Interviewer: The target is a bacterial hemerythrin: MPRQTDTSEKTREADVYEWTERLAVGVETIDSQHRELFAAINRLLREDGGASTGEIPGVIAFLEDYVINHFGMEEVYMRRLSYPGFPFHKGEHVSFVSDFYDLRDEFDANGATPEIADRMGRFIGDWLVNHIGRVDKALGAFLREKGRK

The starting minibinder, 71 residues long, is: MSKKKKEKRVMKIIYAEIKEYIEFLKEDPNPDDLAEFIGWIYKFGKRNGLSTSLIQKFILFLLLLVERKLQ

Modelled complex:
């Protein structure tokens, strides 16, 4: 049984967010995008192999754009296939975007520091793991039932 | 950003999500799905500083729109 509290004390290279099969929702386009999101998140968090201070704004911009496009794709599927969970699932995306832009405003005001990159990476990573487990797996099951792979 | 400006932005967001829900709705909503969306409105509003009274007004507005749509 994994321990709940270990990630709050220290972040190590071995403790960054890894996509594993446990996170698979069973639709390849969604799973592929989740893997790419985790790869970018890990780029923000690695101390000796991650983004330098000069690279941090670009990686954050990439994550912002990729996350928004990823949400857009899921929302298109949900609307076109009349997914019953669409309003709540979209609400979860709205909550993330609201929180993300609050943090982005702080970043824009204070500059691209390693501390802010760490906070941004942890915010996105923690949110994504929880979101996949709570709502994306239900969407994946629905899409597979409709014949999407 | 000022408290009043953030409140107005949050209200605009909730209003937009309610309108989209109503556009999405085609038949009587599954009670569980409606309850989850109401839950999102409450949680999002509370986390972003709206009073419970204001949140309840949005929930009432949603329920009235659902009723009217299904007439």
């Amino acid at each position: 049984m994994p321990r709940q509290t270990d990630t709050s004390e220290k972040t190590r290279e071995a403790d960054v967010y890894e996509w594993t099969e446990r996170l698979a929702v069973g639709v390849e386009t969604i799973d592929s995008q989740h893997r790419e999101l985790f790869a970018a998140i890990n780029r923000l968090l690695r101390e000796d192999g991650g983004a330098s201070t000069g690279e941090i704004p670009g990686v954050i911009a990439f994550l912002e754009d990729y996350v928004i496009n990823h949400f857009g794709m899921e929302e298109v599927y949900m609307r076109r296939l009349s997914y019953p969970g669409f309003p709540f699932h979209k609400g979860e995306h709205v909550s993330f975007v609201s929180d993300f832009y609050d943090l982005r405003d702080e970043f824009d005001a204070n500059g691209a520091t390693p501390e802010i990159a760490d906070r941004m990476g942890r915010f996105i990573g923690d949110w994504l793991v929880n979101h996949i487990g709570r709502v994306d797996k239900a969407l994946g099951a629905f899409l597979r039932e409709k014949g999407r792979k | 950003m000022s408290k009043k400006k953030k409140e107005k932005r949050v209200m605009k967001i909730i209003y937009a999500e309610i309108k989209e829900y109503i556009e999405f709705l085609k038949e009587d909503p599954n009670p569980d799905d409606l309850a989850e969306f109401i839950g999102w409105i409450y949680k999002f509003g509370k986390r972003n500083g709206l009073s419970t009274s204001l949140i309840q007004k949005f929930i009432l507005f949603l329920l009235l729109l659902v009723e009217r749509k299904l007439q």

What is the site like?

Designer: It is a mostly helical stretch of the target, from Met78 to Asp105, plus Arg134, mixing hydrophobic, polar and charged side chains. All structures and binding outcomes here come from computer models, not measurements.

Interviewer: Could F44Y cost the binder some of its grip?

Designer: Yes, the predicted grip loosens. The edit adds a hydroxyl to a ring in the binder's second helix. Neither the starting design nor this variant has a reliable pose, so contacts cannot explain the loss.

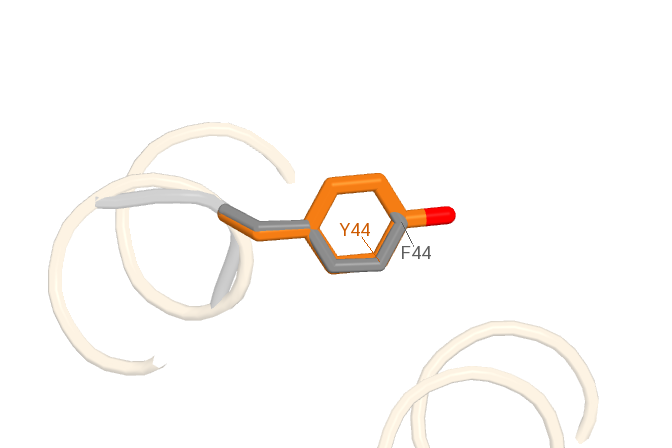
F44Y, with the parent overlaid on the variant's pose and no target residue nearby; close-ups show old side chains gray, new ones orange and target residues blue. Here and below, any dashes link polar atoms that lie close in one sampled model; the text goes by what most predictions agree on, which may be fewer bonds.

Interviewer: Is it true that K26P would leave binding unaffected?

Designer: No, binding is expected to drop. Proline restricts the backbone of this binder loop, but with both placements uncertain, the cause is unclear.

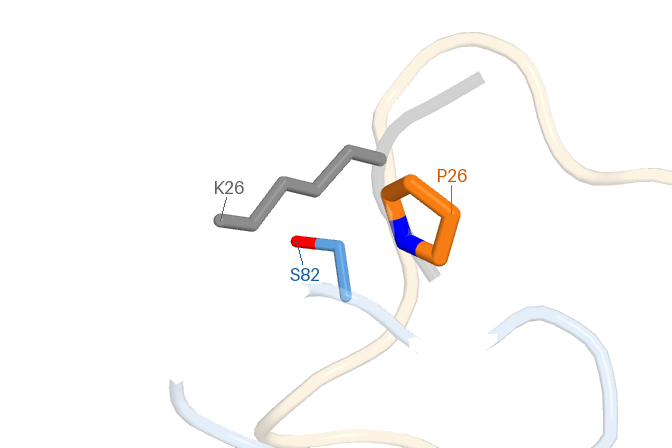
K26P, with target Ser82.

Interviewer: Explain what F37I does to binding.

Designer: It impairs predicted binding. A branched aliphatic side chain replaces a ring in the second helix, and there is still no dependable interface to interpret.

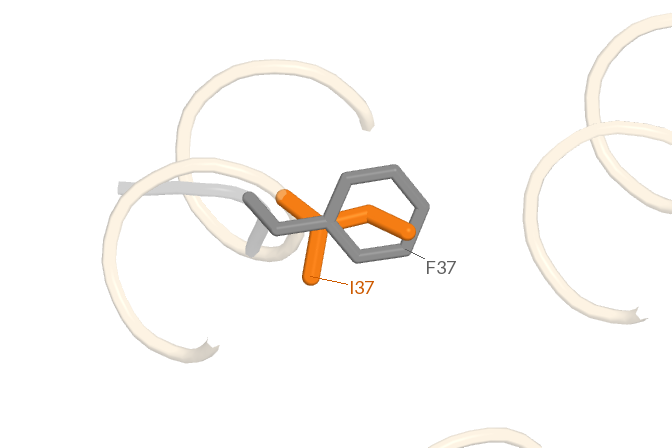
F37I, with the parent overlaid on the variant's pose and no target residue in range.

Interviewer: Does F37R weaken or strengthen the grip?

Designer: It weakens the modelled grip. Isoleucine and arginine both lose to phenylalanine, which suggests the ring is useful, although the pose remains unsettled.

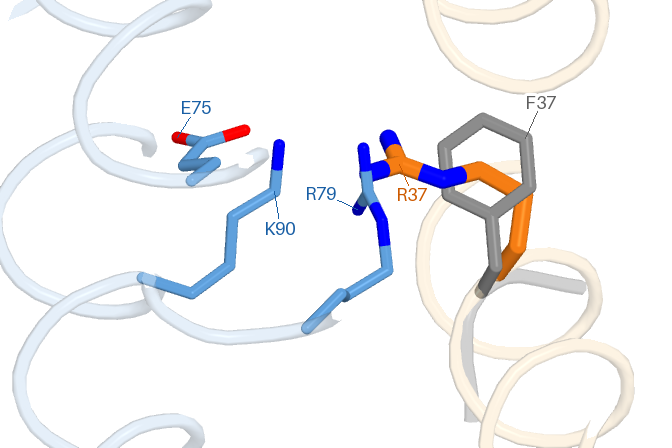
F37R, with the parent overlaid on the variant's pose, beside target Glu75, Arg79 and Lys90.

Interviewer: Could N48K loosen the binder's hold?

Designer: No, the predicted hold tightens, and a credible pose appears. Lys48, in the binder's second helix, hydrogen-bonds to target Ser98 and forms salt bridges with target Asp99 and Asp102. Its reach and positive charge probably suit this acidic patch better than short, neutral asparagine. This variant becomes the parent, on which further edits are made.

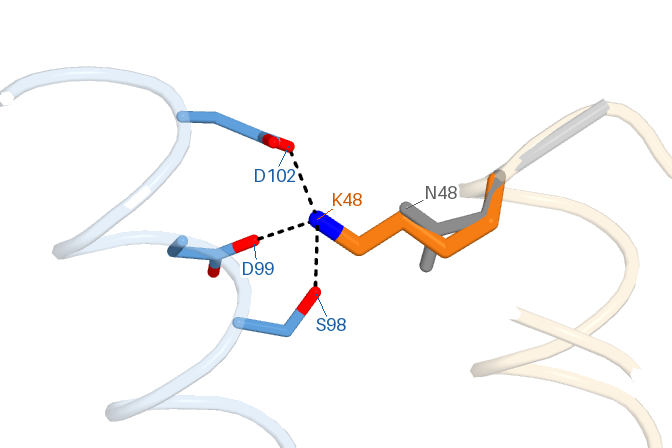
N48K, with target Ser98, Asp99 and Asp102.

Interviewer: Would D33A leave binding as it is?

Designer: No, computed binding rises, and the edit is kept. Asp33, in the binder's second helix, rests against target Pro84, whereas alanine only grazes it. A small, uncharged side chain may sit more easily beside that nonpolar ring, and alanine also favors a helix.

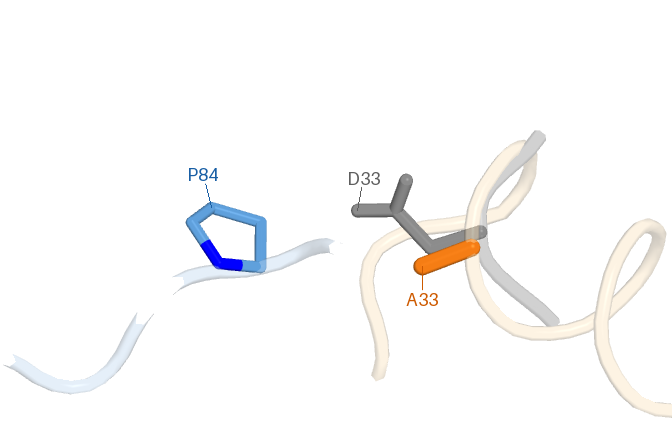
D33A, with target Pro84.

Interviewer: What does M1A do to binding?

Designer: It impairs binding in the model. Neither methionine nor alanine at the binder's N-terminus keeps a lasting contact with the target, so the interface offers no explanation.

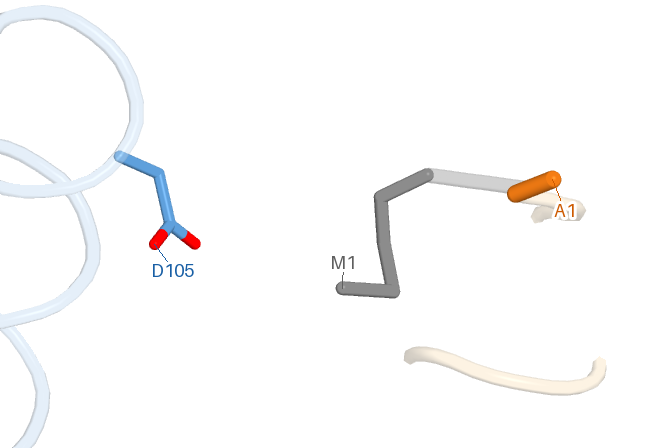
M1A, with target Asp105.

Interviewer: Is the grip weaker or stronger with N30S?

Designer: Much weaker, by prediction. This binder loop position has no stable target contact before or after. Asparagine may support the loop's shape, but that is conjecture.

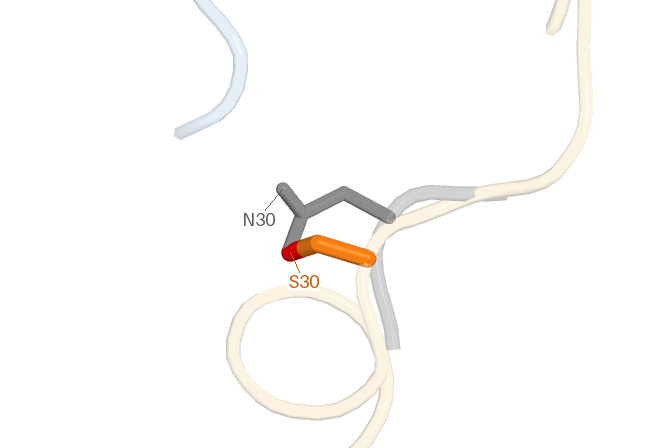
N30S, with no target residue close enough to show.

Interviewer: Could A33L cost the binder some grip?

Designer: Yes, the modelled grip loosens. Leucine restores the packing against target Pro84 that alanine largely gives up. Since aspartate and leucine both touch more and fare worse, small size seems to matter here, beyond simply losing the charge.

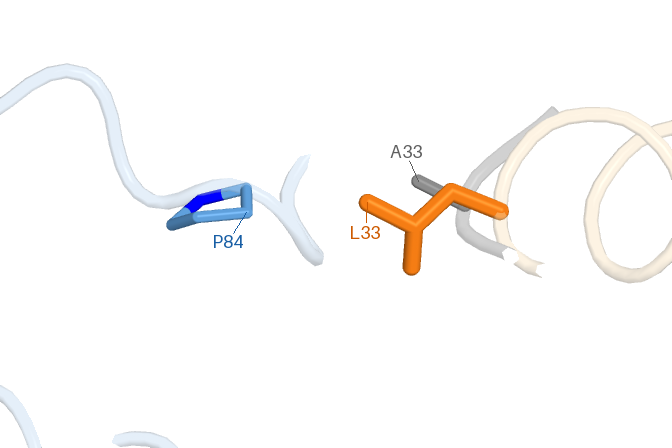
A33L, with target Pro84.

Interviewer: Is it true that E17D would make no difference?

Designer: No, predicted binding drops. Glu17, in the binder's first helix, forms a salt bridge with target Lys90 and lies against target Val94. Aspartate only brushes those two and target Gly91. The charge is the same, but one methylene less apparently leaves it short of its partner.

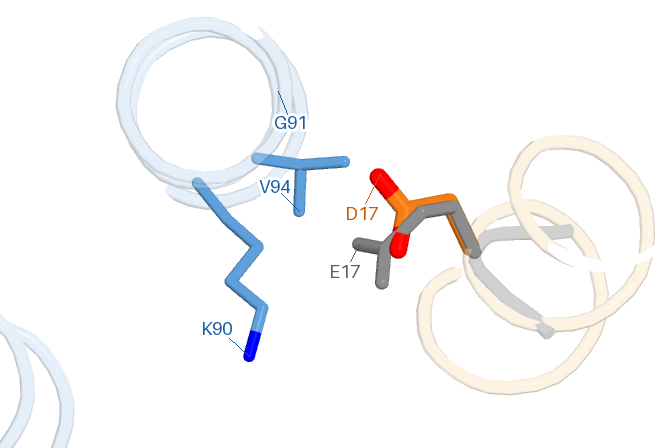
E17D, with target Lys90, Gly91 and Val94.

Interviewer: Explain how R9D affects binding.

Designer: It severely impairs computed binding. Arg9, in the binder's first helix, makes only glancing contact with target Asp105, yet with aspartate the binder loses its reliable pose. Placing negative charge near the acidic end of the site may cause repulsion.

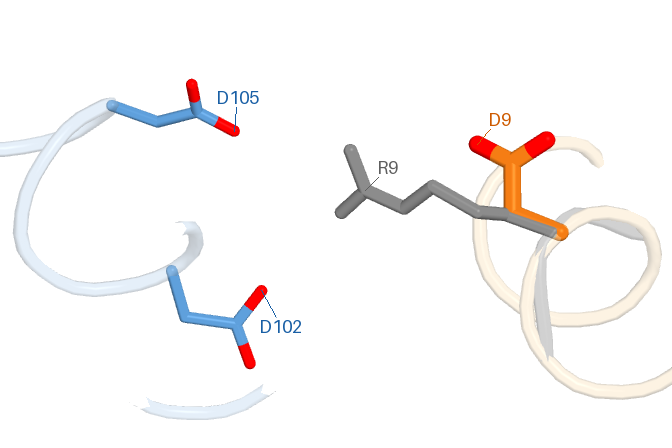
R9D, overlaid on the parent's pose, with target Asp102 and Asp105.

Interviewer: Does F61L weaken or strengthen the hold?

Designer: It strengthens the predicted hold, and this variant becomes the parent. Neither side chain, in the binder's third helix, steadily touches the target, so contacts don't account for the gain. Leucine might fit the binder's own fold better.

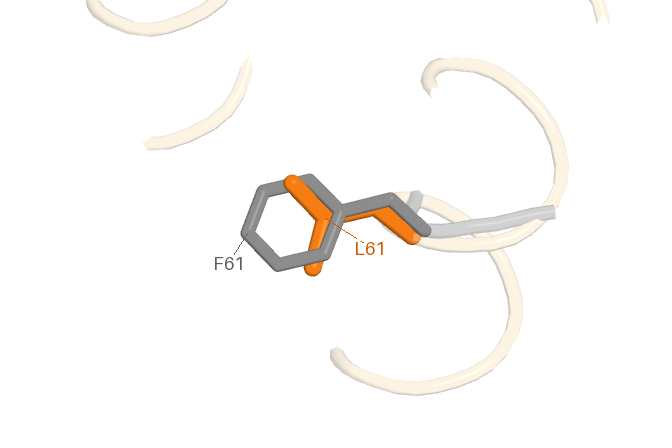
F61L, with no target residue nearby.

Interviewer: Could D28N cost the binder some of its hold?

Designer: Yes, the modelled hold loosens sharply. Asp28, in a binder loop, has no persistent target contact, yet its neutral counterpart leaves the binder's placement uncertain. The charge may help organize the loop, though the contacts cannot show that.

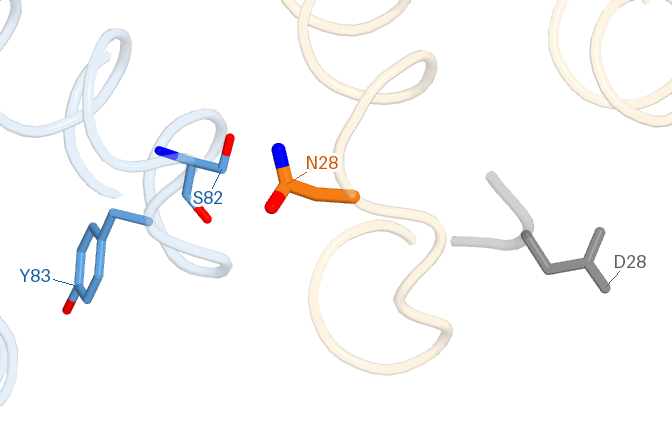
D28N, overlaid on the parent's pose, with target Ser82 and Tyr83.

Interviewer: Would K48R leave binding unaffected?

Designer: No, binding is predicted to fall. Arginine keeps the salt bridges to target Asp99 and Asp102 but loses the hydrogen bond to target Ser98. Lysine's compact ammonium tip may fit among them better than a broad, flat guanidinium group.

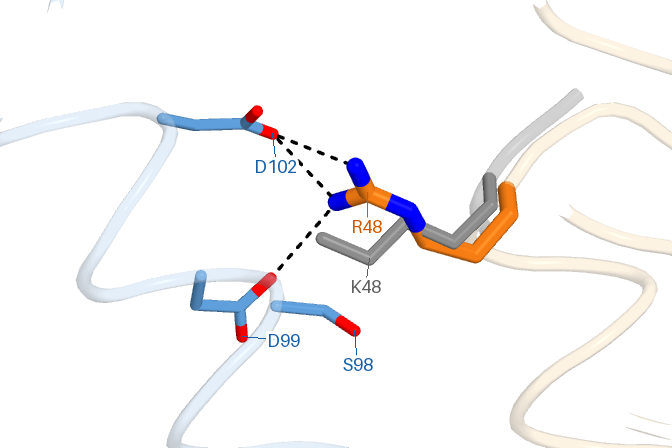
K48R, with target Ser98, Asp99 and Asp102.

Interviewer: What does K48G do to binding?

Designer: It greatly impairs predicted binding. Glycine gives up the bonds to target Ser98, Asp99 and Asp102, and may also destabilize the helix. Elsewhere, binder Phe24 gains contact with target Arg79, which evidently does not compensate.

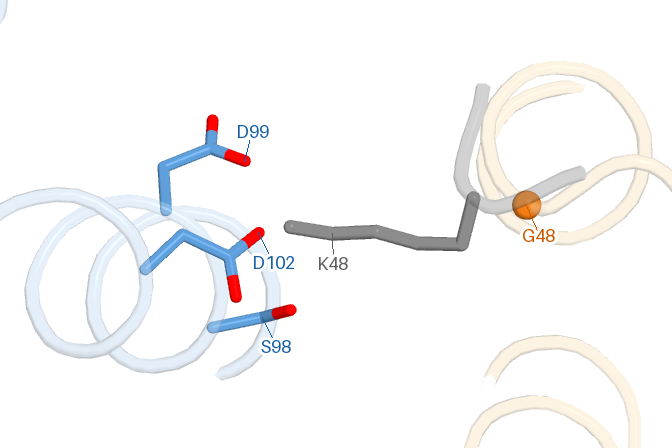
K48G, with target Ser98, Asp99 and Asp102.

Interviewer: Does E36A make the grip weaker or stronger?

Designer: Stronger, in the model, and the edit is kept. Both glutamate and alanine, in the binder's second helix, sit against target Phe88. Alanine plausibly preserves that contact without the cost of holding a charge against a hydrophobic ring.

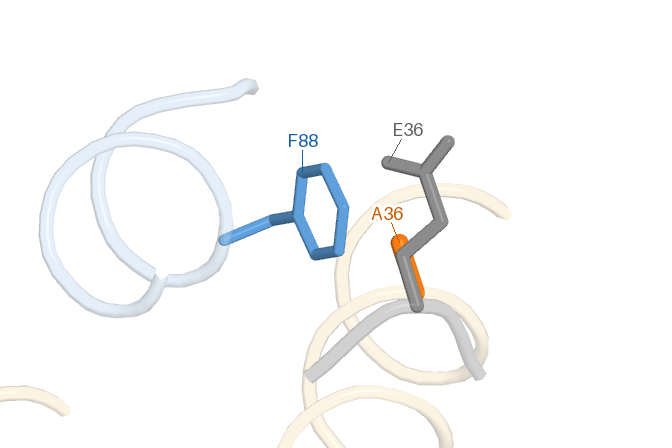
E36A, with target Phe88.

Interviewer: Which design comes out best overall?

Designer: The one carrying D33A/E36A/N48K/F61L. It is predicted to bind far better than the start, with a confidently modelled interface. Its sequence is: MSKKKKEKRVMKIIYAEIKEYIEFLKEDPNPDALAAFIGWIYKFGKRKGLSTSLIQKFILLLLLLVERKLQ

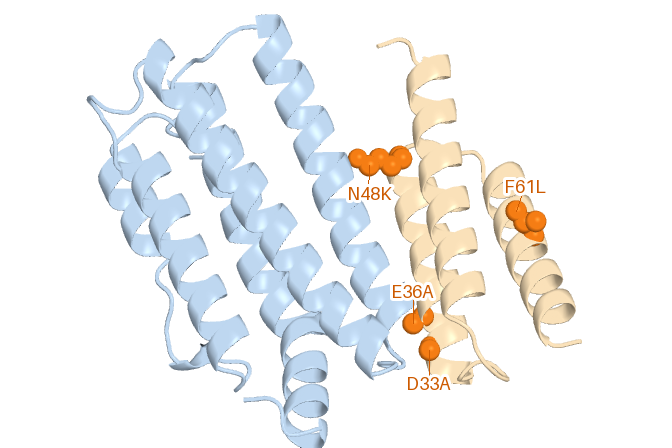
The final complex, with the target pale blue, the binder pale orange and side chains that differ from the start as orange spheres.

Interviewer: What does this target want from a binder?

Designer: The predictions favor a hydrophobic center flanked by complementary charges. On the acidic side, they favor lysine at binder position 48, reaching target Ser98, Asp99 and Asp102, while binder Arg47 also pairs with Asp99. On the basic side, they favor glutamate's reach: binder Glu17 pairs with target Lys90, and binder Glu20 with target Arg79 and Lys90.

Aromatic side chains cover the center. Binder Tyr21, Phe24 and Phe37 gather around target Pro87, with Phe24 also meeting target Ser82 and Phe86. Binder Trp40 lies across target Phe88, Gly91 and Val94, hydrogen-bonding to the target's Gly91 backbone and to its Ser95. Binder Phe44 rests on target Ser95 and Ser98. Of these rings, only Phe37 and Phe44 are probed by edits, and only without a reliable pose.

The predictions also favor alanine at binder positions 33 and 36, facing target Pro84 and Phe88, and leucine at 61. In the binder, they argue against shortening Glu17, enlarging Ala33, reversing the charge of Arg9 or swapping Lys48 for arginine or glycine. They also favor keeping the binder's loop residues Asp28 and Asn30, where even conservative edits cost much predicted binding although neither steadily touches the target.